# Fitting a nanobody to a SiaC family protein

How can a binder grip a surface made mostly of beta strands, where nonpolar side chains lie among charged and polar ones? It has to cover the greasy patches while giving a hydrogen-bond partner to the polar groups it shields from water. That is the problem posed by this site on a SiaC family regulatory phosphoprotein domain-containing protein from Bacteroidota.

Target: MEPLRIKSAIDTPEVSFDPGTLRFCISGISHPENAKEFYTKLLVWLDEFFEKNQDKQAEPITLDLNFRYINSTSYKYLREVLRKLTVFHKKGFNIQIVWQYQVEDEDLLEEGQILLSLPDIKLNHQFISYE

Starting nanobody: QVQLVESGGGLVQAGGSLKVSCAASGRTISTLNMAWFRQAPGKEREFVSGINWNGRKAYADSVKGRFTISRDNTKNTVSLQMDSLKPEDTAVYYCAATDGDDRVLFLVREYDYWGQGTQVTVSS

A model of the two together, with the target as the first chain:
Amino acid sequence: MEPLRIKSAIDTPEVSFDPGTLRFCISGISHPENAKEFYTKLLVWLDEFFEKNQDKQAEPITLDLNFRYINSTSYKYLREVLRKLTVFHKKGFNIQIVWQYQVEDEDLLEEGQILLSLPDIKLNHQFISYE
Amino acid sequence: QVQLVESGGGLVQAGGSLKVSCAASGRTISTLNMAWFRQAPGKEREFVSGINWNGRKAYADSVKGRFTISRDNTKNTVSLQMDSLKPEDTAVYYCAATDGDDRVLFLVREYDYWGQGTQVTVSS
């Protein structure tokens, strides 16, 4: 299965989902003009990944979220990504979420805390600040 | 190729302070990403703090504001100053190093070199 690689642009984050290393990363600024179109690529890739990899559980799958900024429509679709991961977590996949933020960005930390505490999101997670 | 030796662990009362240090030998740490992980009984090893080769620091939210990572290239050491200690900080603290990807300081499997660990126990 091929990795998902999306090069960052001025309003869209870098995406690197590597099925070999189990490291799935989204980083940068998310303010896409068409958030549905952008994030649907991630959702479709994830569906294929979990369909093809049902028996590969030696290491945790890590979703590394390192936003500098995320707008409200992107946040809505990120919730859909996390809901999908929650479904697979309940099926026995070992999934870990890392929310990175610059230490002075209290709003971004709060957004991650709210999102990962929602009742339809049941995922192990850690918040990591950068200076 | 690189050997890491932790020191400075011990027993301390809640609210107290402790400094753990990691001495590296075999290679200078100036080109390495370094991190502290900890493992409590019955739990997985978790990220505490890291410092990449260019000096950028990262902290798990559970220790932010209480712990400070530092690097001394002349002594070839990385240290973790731990203030306002809580019973939940009780763990074996491990030093780790890699010359790999500095974007994933928090991933255990990215680290090539590990110390033996030093016990930190925080009593109430």

All structures and effects on binding are computed predictions, not measurements. Each design mutates the parent, the best design so far. Residues are numbered sequentially along each chain, not by an antibody scheme.

## Arg109Ala

Problem: Binder Arg109, in the CDR3 loop, forms a salt bridge with target Glu59 and hydrogen-bonds to the backbone of target Thr21. Will the target be bound less tightly after Arg109Ala?

Solution: No, about equally tightly in the prediction, and the parent stays. Ala109 makes no lasting contact, and binder Asp101 and Val104 let go of target Arg23. These interactions appear dispensable, perhaps because water competes well for exposed charges.

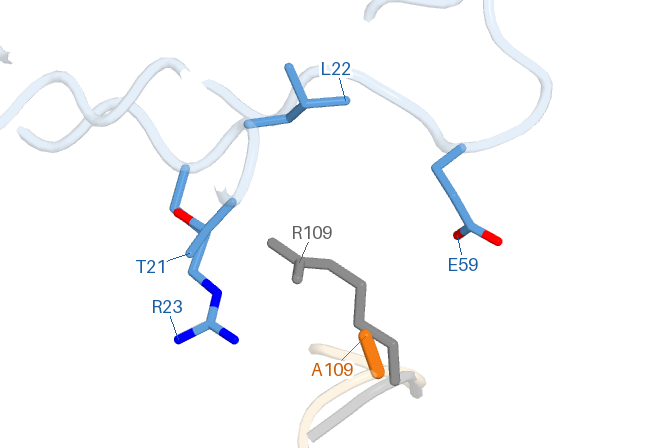
Arg109Ala, with the old side chain gray, the new one orange, and target Thr21, Leu22, Arg23 and Glu59 blue. Throughout, dashed lines are the polar contacts of just the one model drawn; the discussion ignores those that don't recur across predictions.

## Asn52Ser

Problem: Binder Asn52, in CDR2, has no consistent contact with the target. Is binding gained or reduced with Asn52Ser?

Solution: Predicted binding is gained, and this design becomes the parent. Ser52 also stays off the target, so the contacts do not explain the gain.

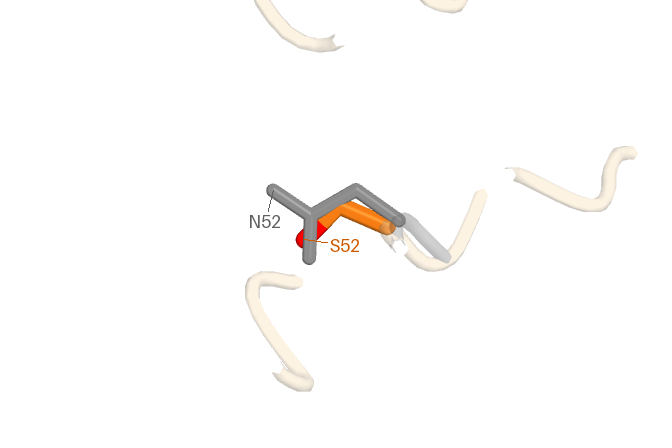
Asn52Ser, with no target residue near enough to draw.

## Phe106Val

Problem: Binder Phe106, in CDR3, rests against target Asp64, Val98, Gln100 and Ile128. Is Phe106Val an upgrade over the parent for binding?

Solution: Yes, it's a predicted upgrade, and it is carried forward. Val106 touches just Gln100 and Ile128. Binder Glu44, Phe47 and Ala58 pick up contacts with target Asn94, Gln126 and Tyr130 respectively, while binder Arg103 loses a salt bridge to target Glu14. The smaller side chain may let the surrounding interface settle closer.

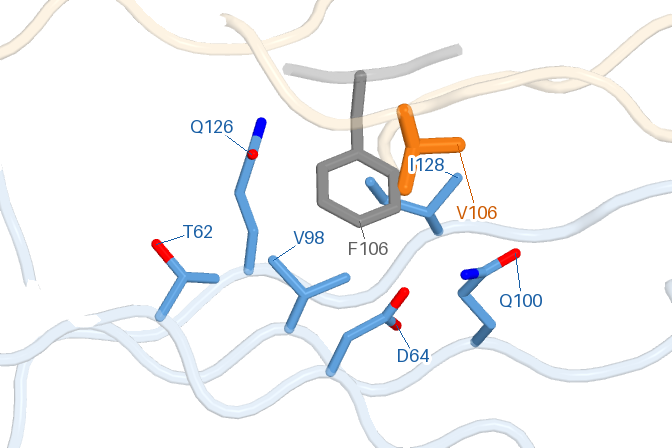
Phe106Val beside target Thr62, Asp64, Val98, Gln100, Gln126 and Ile128.

## Trp53Ala + Lys57Thr + Arg109Gly

Problem: In the binder's CDR2, Trp53 has no stable contact and Lys57 pairs backbones with target Glu131. Binder Arg109 touches target Thr21 and Arg23. Will the target be bound less tightly after Trp53Ala + Lys57Thr + Arg109Gly?

Solution: No, more tightly as modelled, making this the new parent. Ala53 stays off the target, and Thr57 keeps the pairing and adds a hydrogen bond to Glu131. The Gly109 backbone bonds to Arg23, which loses a salt bridge with binder Glu110. The new hydrogen bonds may help, but no mutation can be credited alone.

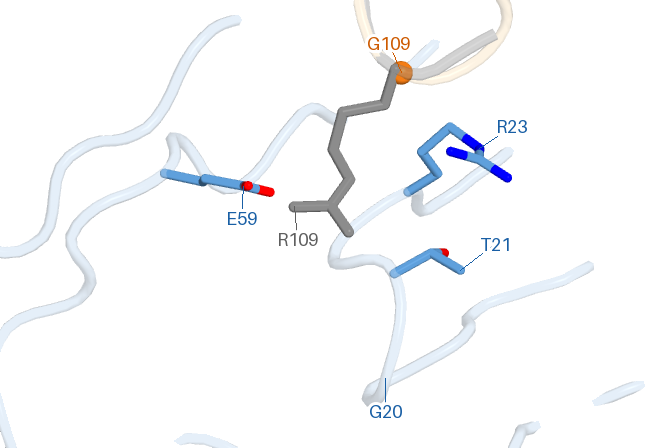
Arg109Gly beside target Gly20, Thr21, Arg23 and Glu59.

## Tyr59Asn

Problem: Binder Tyr59, in CDR2, hydrogen-bonds through its backbone to target Ser129. Is binding gained or reduced with Tyr59Asn?

Solution: Neither; predicted binding is about unchanged, and the parent stays. Asn59 makes the same bonds, which probably have no need of the ring.

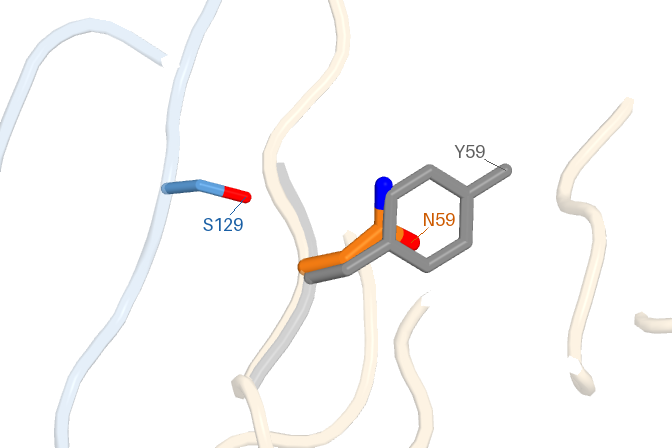
Tyr59Asn beside target Ser129.

## Thr98Ile

Problem: Binder Thr98, in CDR3, has no regular partner on the target. Is Thr98Ile an upgrade over the parent for binding?

Solution: No, it's a predicted sideways move and is not kept. Ile98 finds no partner either, so its added nonpolar surface seems to go unused.

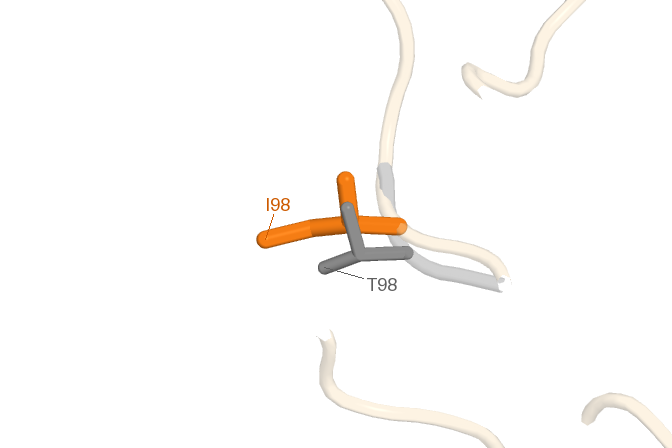
Thr98Ile, with no target residue near enough to draw.

## Val106Thr

Problem: Binder Val106 sits against target Gln100 and Ile128. Will the target be bound less tightly after Val106Thr?

Solution: Yes, far less tightly in the prediction, so valine stays. Thr106 only grazes target Asp64 and Gln100. Threonine has nearly valine's shape but swaps a methyl for a hydroxyl, which is probably costly to bury against nonpolar Ile128.

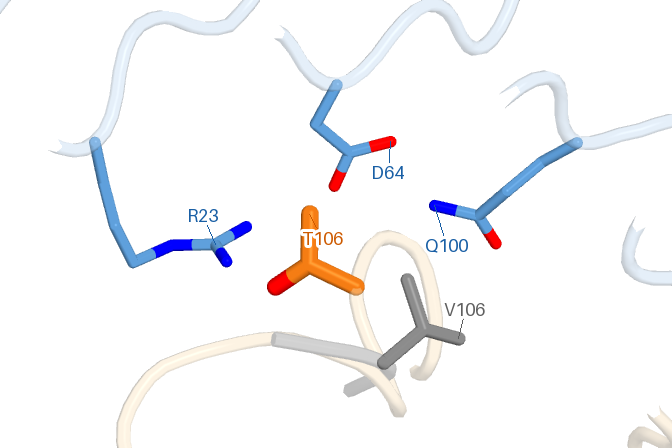
Val106Thr near target Arg23, Asp64 and Gln100, with the parent laid onto the new pose.

## Thr57Val + Ala58Glu + Leu107Ile

Problem: Binder Thr57 bonds to target Glu131, and binder Ala58 lies against target Tyr130. In CDR3, Leu107 covers target Arg23, Thr62, Asp64 and Val98. Is binding gained or reduced with Thr57Val + Ala58Glu + Leu107Ile?

Solution: Predicted binding is greatly reduced, and the parent stays. The binder cannot be placed reliably, so its contacts are unknown. A lost hydroxyl, a charge beside Tyr130 or altered branching at 107 could each contribute.

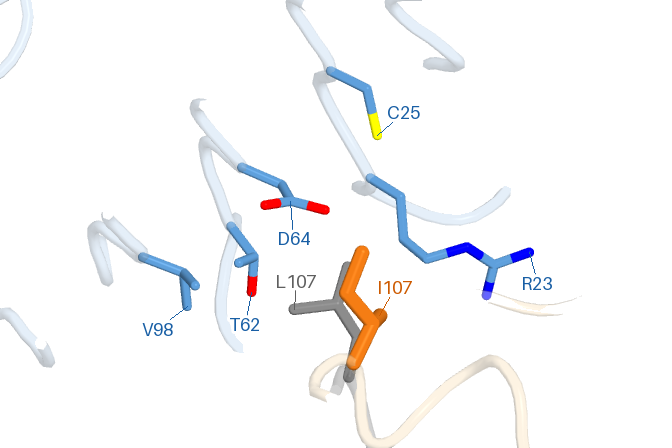
Leu107Ile laid onto the parent's pose, near target Arg23, Cys25, Thr62, Asp64 and Val98.

## Arg56Tyr + Tyr59Arg + Leu107Phe

Problem: Binder Arg56, in CDR2, brushes target Glu131, binder Tyr59 bonds to target Ser129, and binder Leu107 covers the patch from target Arg23 to Val98. Is Arg56Tyr + Tyr59Arg + Leu107Phe an upgrade for binding?

Solution: No, it's a large predicted downgrade and is dropped. Tyr56 meets target Tyr130, Arg59 adds a salt bridge to Glu131, and Phe107 trades target Val98 for Cys25. Binder Glu110 regains its bridge to Arg23, but binder Thr57 and Gly109 each lose a hydrogen bond. Despite the new contacts, the fit may be disturbed, though no single mutation can be blamed.

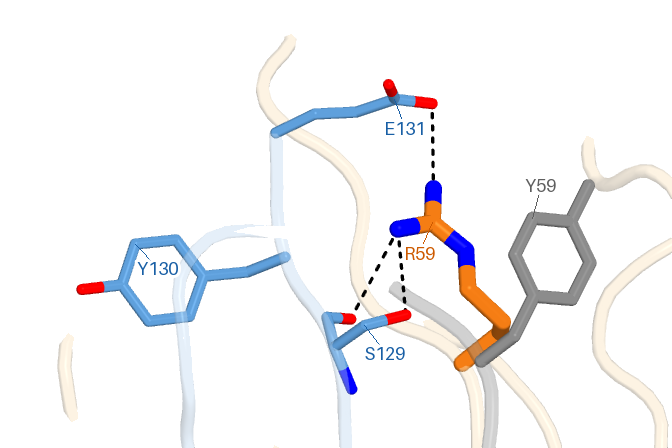
Tyr59Arg beside target Ser129, Tyr130 and Glu131.

## Tyr59Phe

Problem: Binder Tyr59 pairs its main chain with target Ser129. Will the target be bound less tightly after Tyr59Phe?

Solution: No, about equally tightly as computed, and the parent stays. Phe59 preserves the pairing, suggesting that the tyrosine hydroxyl adds little.

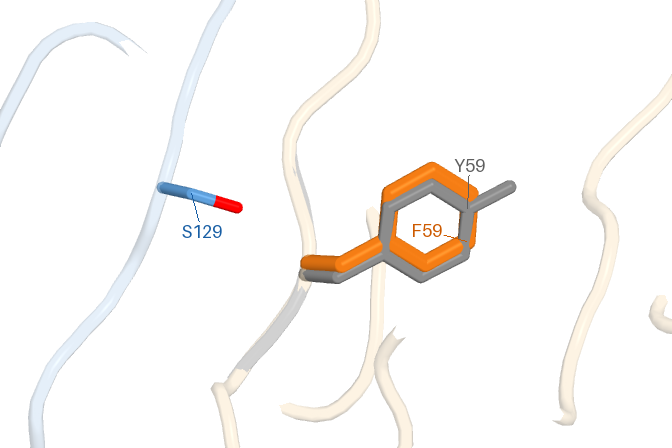
Tyr59Phe beside target Ser129.

## Val106Ile

Problem: Binder Val106 nestles against target Gln100 and Ile128. Is binding gained or reduced with Val106Ile?

Solution: Predicted binding is sharply reduced, so valine stays. Ile106 touches target Asn66 and Gln100, while binder Val108 moves onto target Val98 and Ile128. Binder Leu107 loses target Arg23, Thr62 and Asp64. One extra carbon apparently shifts the loop across the surface.

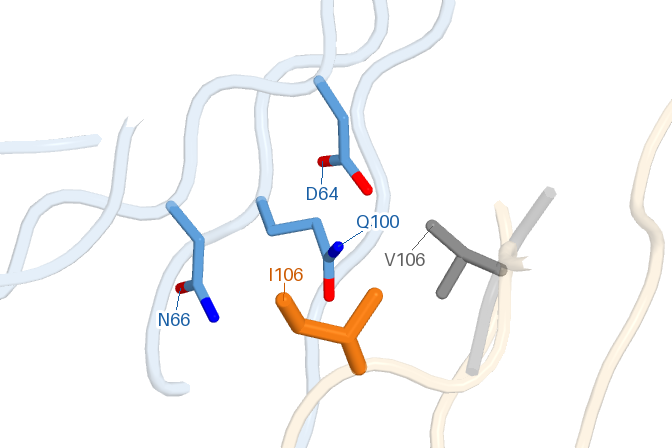
Val106Ile near target Asp64, Asn66 and Gln100, with the parent laid onto the new pose.

## Thr57Asn

Problem: Binder Thr57 holds target Glu131 by backbone pairing and a further hydrogen bond. Is Thr57Asn an upgrade over the parent for binding?

Solution: No, it's a sideways move in the prediction and is not kept. Asn57 retains the pairing and leans on Glu131 without the extra bond, which therefore seems replaceable.

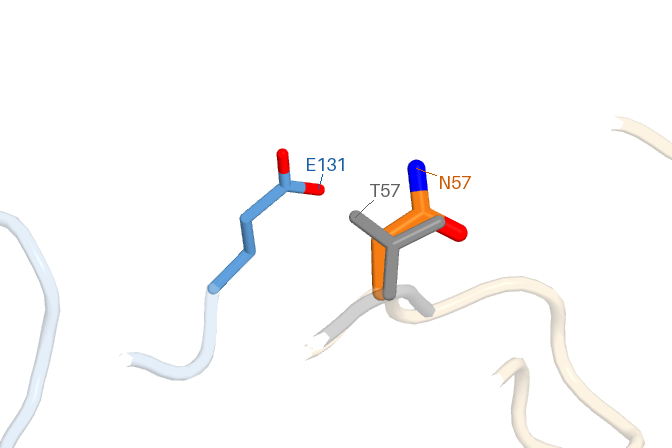
Thr57Asn beside target Glu131.

## Tyr59Ala

Problem: Binder Tyr59 carries a large ring and meets target Ser129 through backbone hydrogen bonds. Will the target be bound less tightly after Tyr59Ala?

Solution: No, it is expected to be bound about as tightly, and the parent stays. Ala59 keeps those bonds, as asparagine and phenylalanine do, so the main chain appears to do the work here.

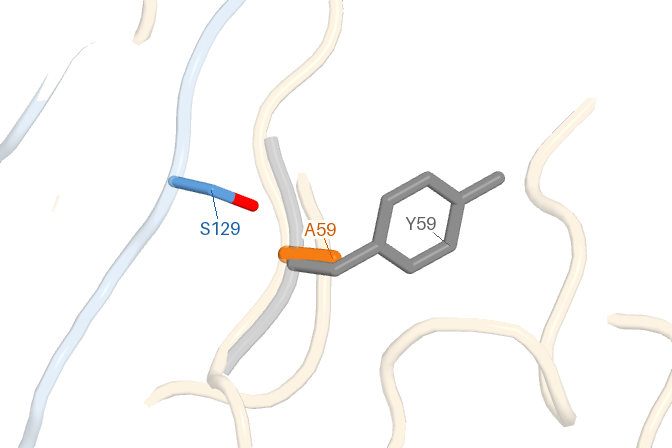
Tyr59Ala beside target Ser129.

## Glu110Trp

Problem: Binder Glu110, in CDR3, only skims target Arg23. Is binding gained or reduced with Glu110Trp?

Solution: Modelled binding is greatly reduced, and glutamate stays. Trp110 does lie against Arg23, so the contacts alone do not explain the drop. Losing a negative charge near that arginine, or adding bulk to the loop, may be responsible.

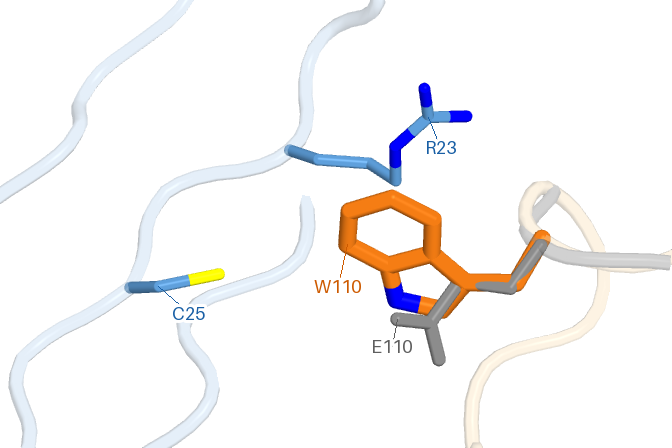
Glu110Trp beside target Arg23 and Cys25.

## Thr57Pro + Ala58Asp + Leu107Tyr

Problem: Binder Thr57 and Ala58 meet target Glu131 and Tyr130, while binder Leu107 spans target Arg23, Thr62, Asp64 and Val98. Is Thr57Pro + Ala58Asp + Leu107Tyr an upgrade for binding?

Solution: No, it's a steep predicted downgrade, and the parent stays. No trustworthy bound arrangement emerges. Proline lacks the amide hydrogen used in strand pairing, aspartate adds charge and tyrosine adds bulk, and any of these might be the cause.

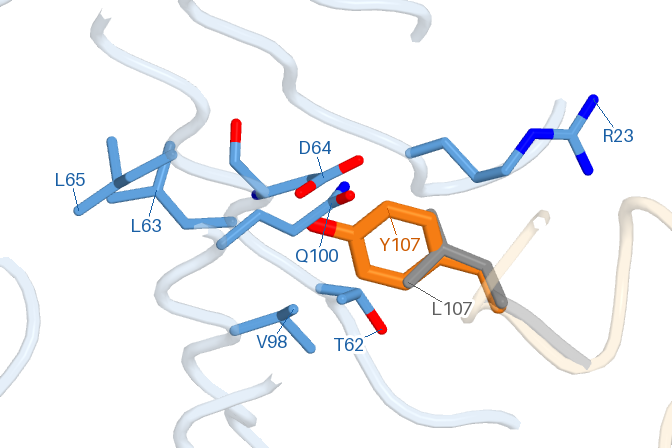
Leu107Tyr laid onto the parent's pose, near target residues including Arg23, Thr62, Asp64 and Val98.

## Asn52Ser + Trp53Ala + Lys57Thr + Phe106Val + Arg109Gly

The best design overall carries these five mutations. It is predicted to bind far better than the starting nanobody, and its interface is modelled with confidence.

Final nanobody: QVQLVESGGGLVQAGGSLKVSCAASGRTISTLNMAWFRQAPGKEREFVSGISANGRTAYADSVKGRFTISRDNTKNTVSLQMDSLKPEDTAVYYCAATDGDDRVLVLVGEYDYWGQGTQVTVSS

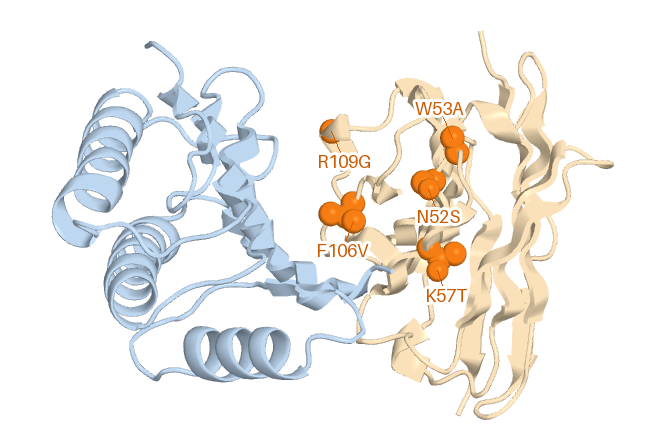
The whole final complex, with the target pale blue, the binder pale orange and the mutated side chains as orange spheres.

What does this target want from a binder? The predictions favor backbone pairing along the target's last strand and tail, with binder positions 57, 59 and 61 meeting target Glu131, Ser129 and Phe127. Side chains have some freedom here: threonine or asparagine serves at 57, and tyrosine, phenylalanine, asparagine or alanine at 59. Binder Ala58 rests on target Tyr130. Framework residues Glu44, Phe47, Asp61 and Lys64, none of them varied, contact target Asn94, Ile128, Tyr101 and Ser129 respectively.

In CDR3, the predictions favor a small nonpolar side chain at 106, against target Gln100 and Ile128, where valine outperforms phenylalanine and far outperforms isoleucine and threonine. Beside it, the favored binder has Leu107 across target Arg23, Thr62, Asp64 and Val98, the Gly109 backbone bonded to Arg23, and Glu110 nearby.

The changes to avoid are extra bulk or polarity at binder position 106 and tryptophan at 110. Replacing Leu107 or putting an acid at 58 also calls for caution, although those mutations appear only in combination with others.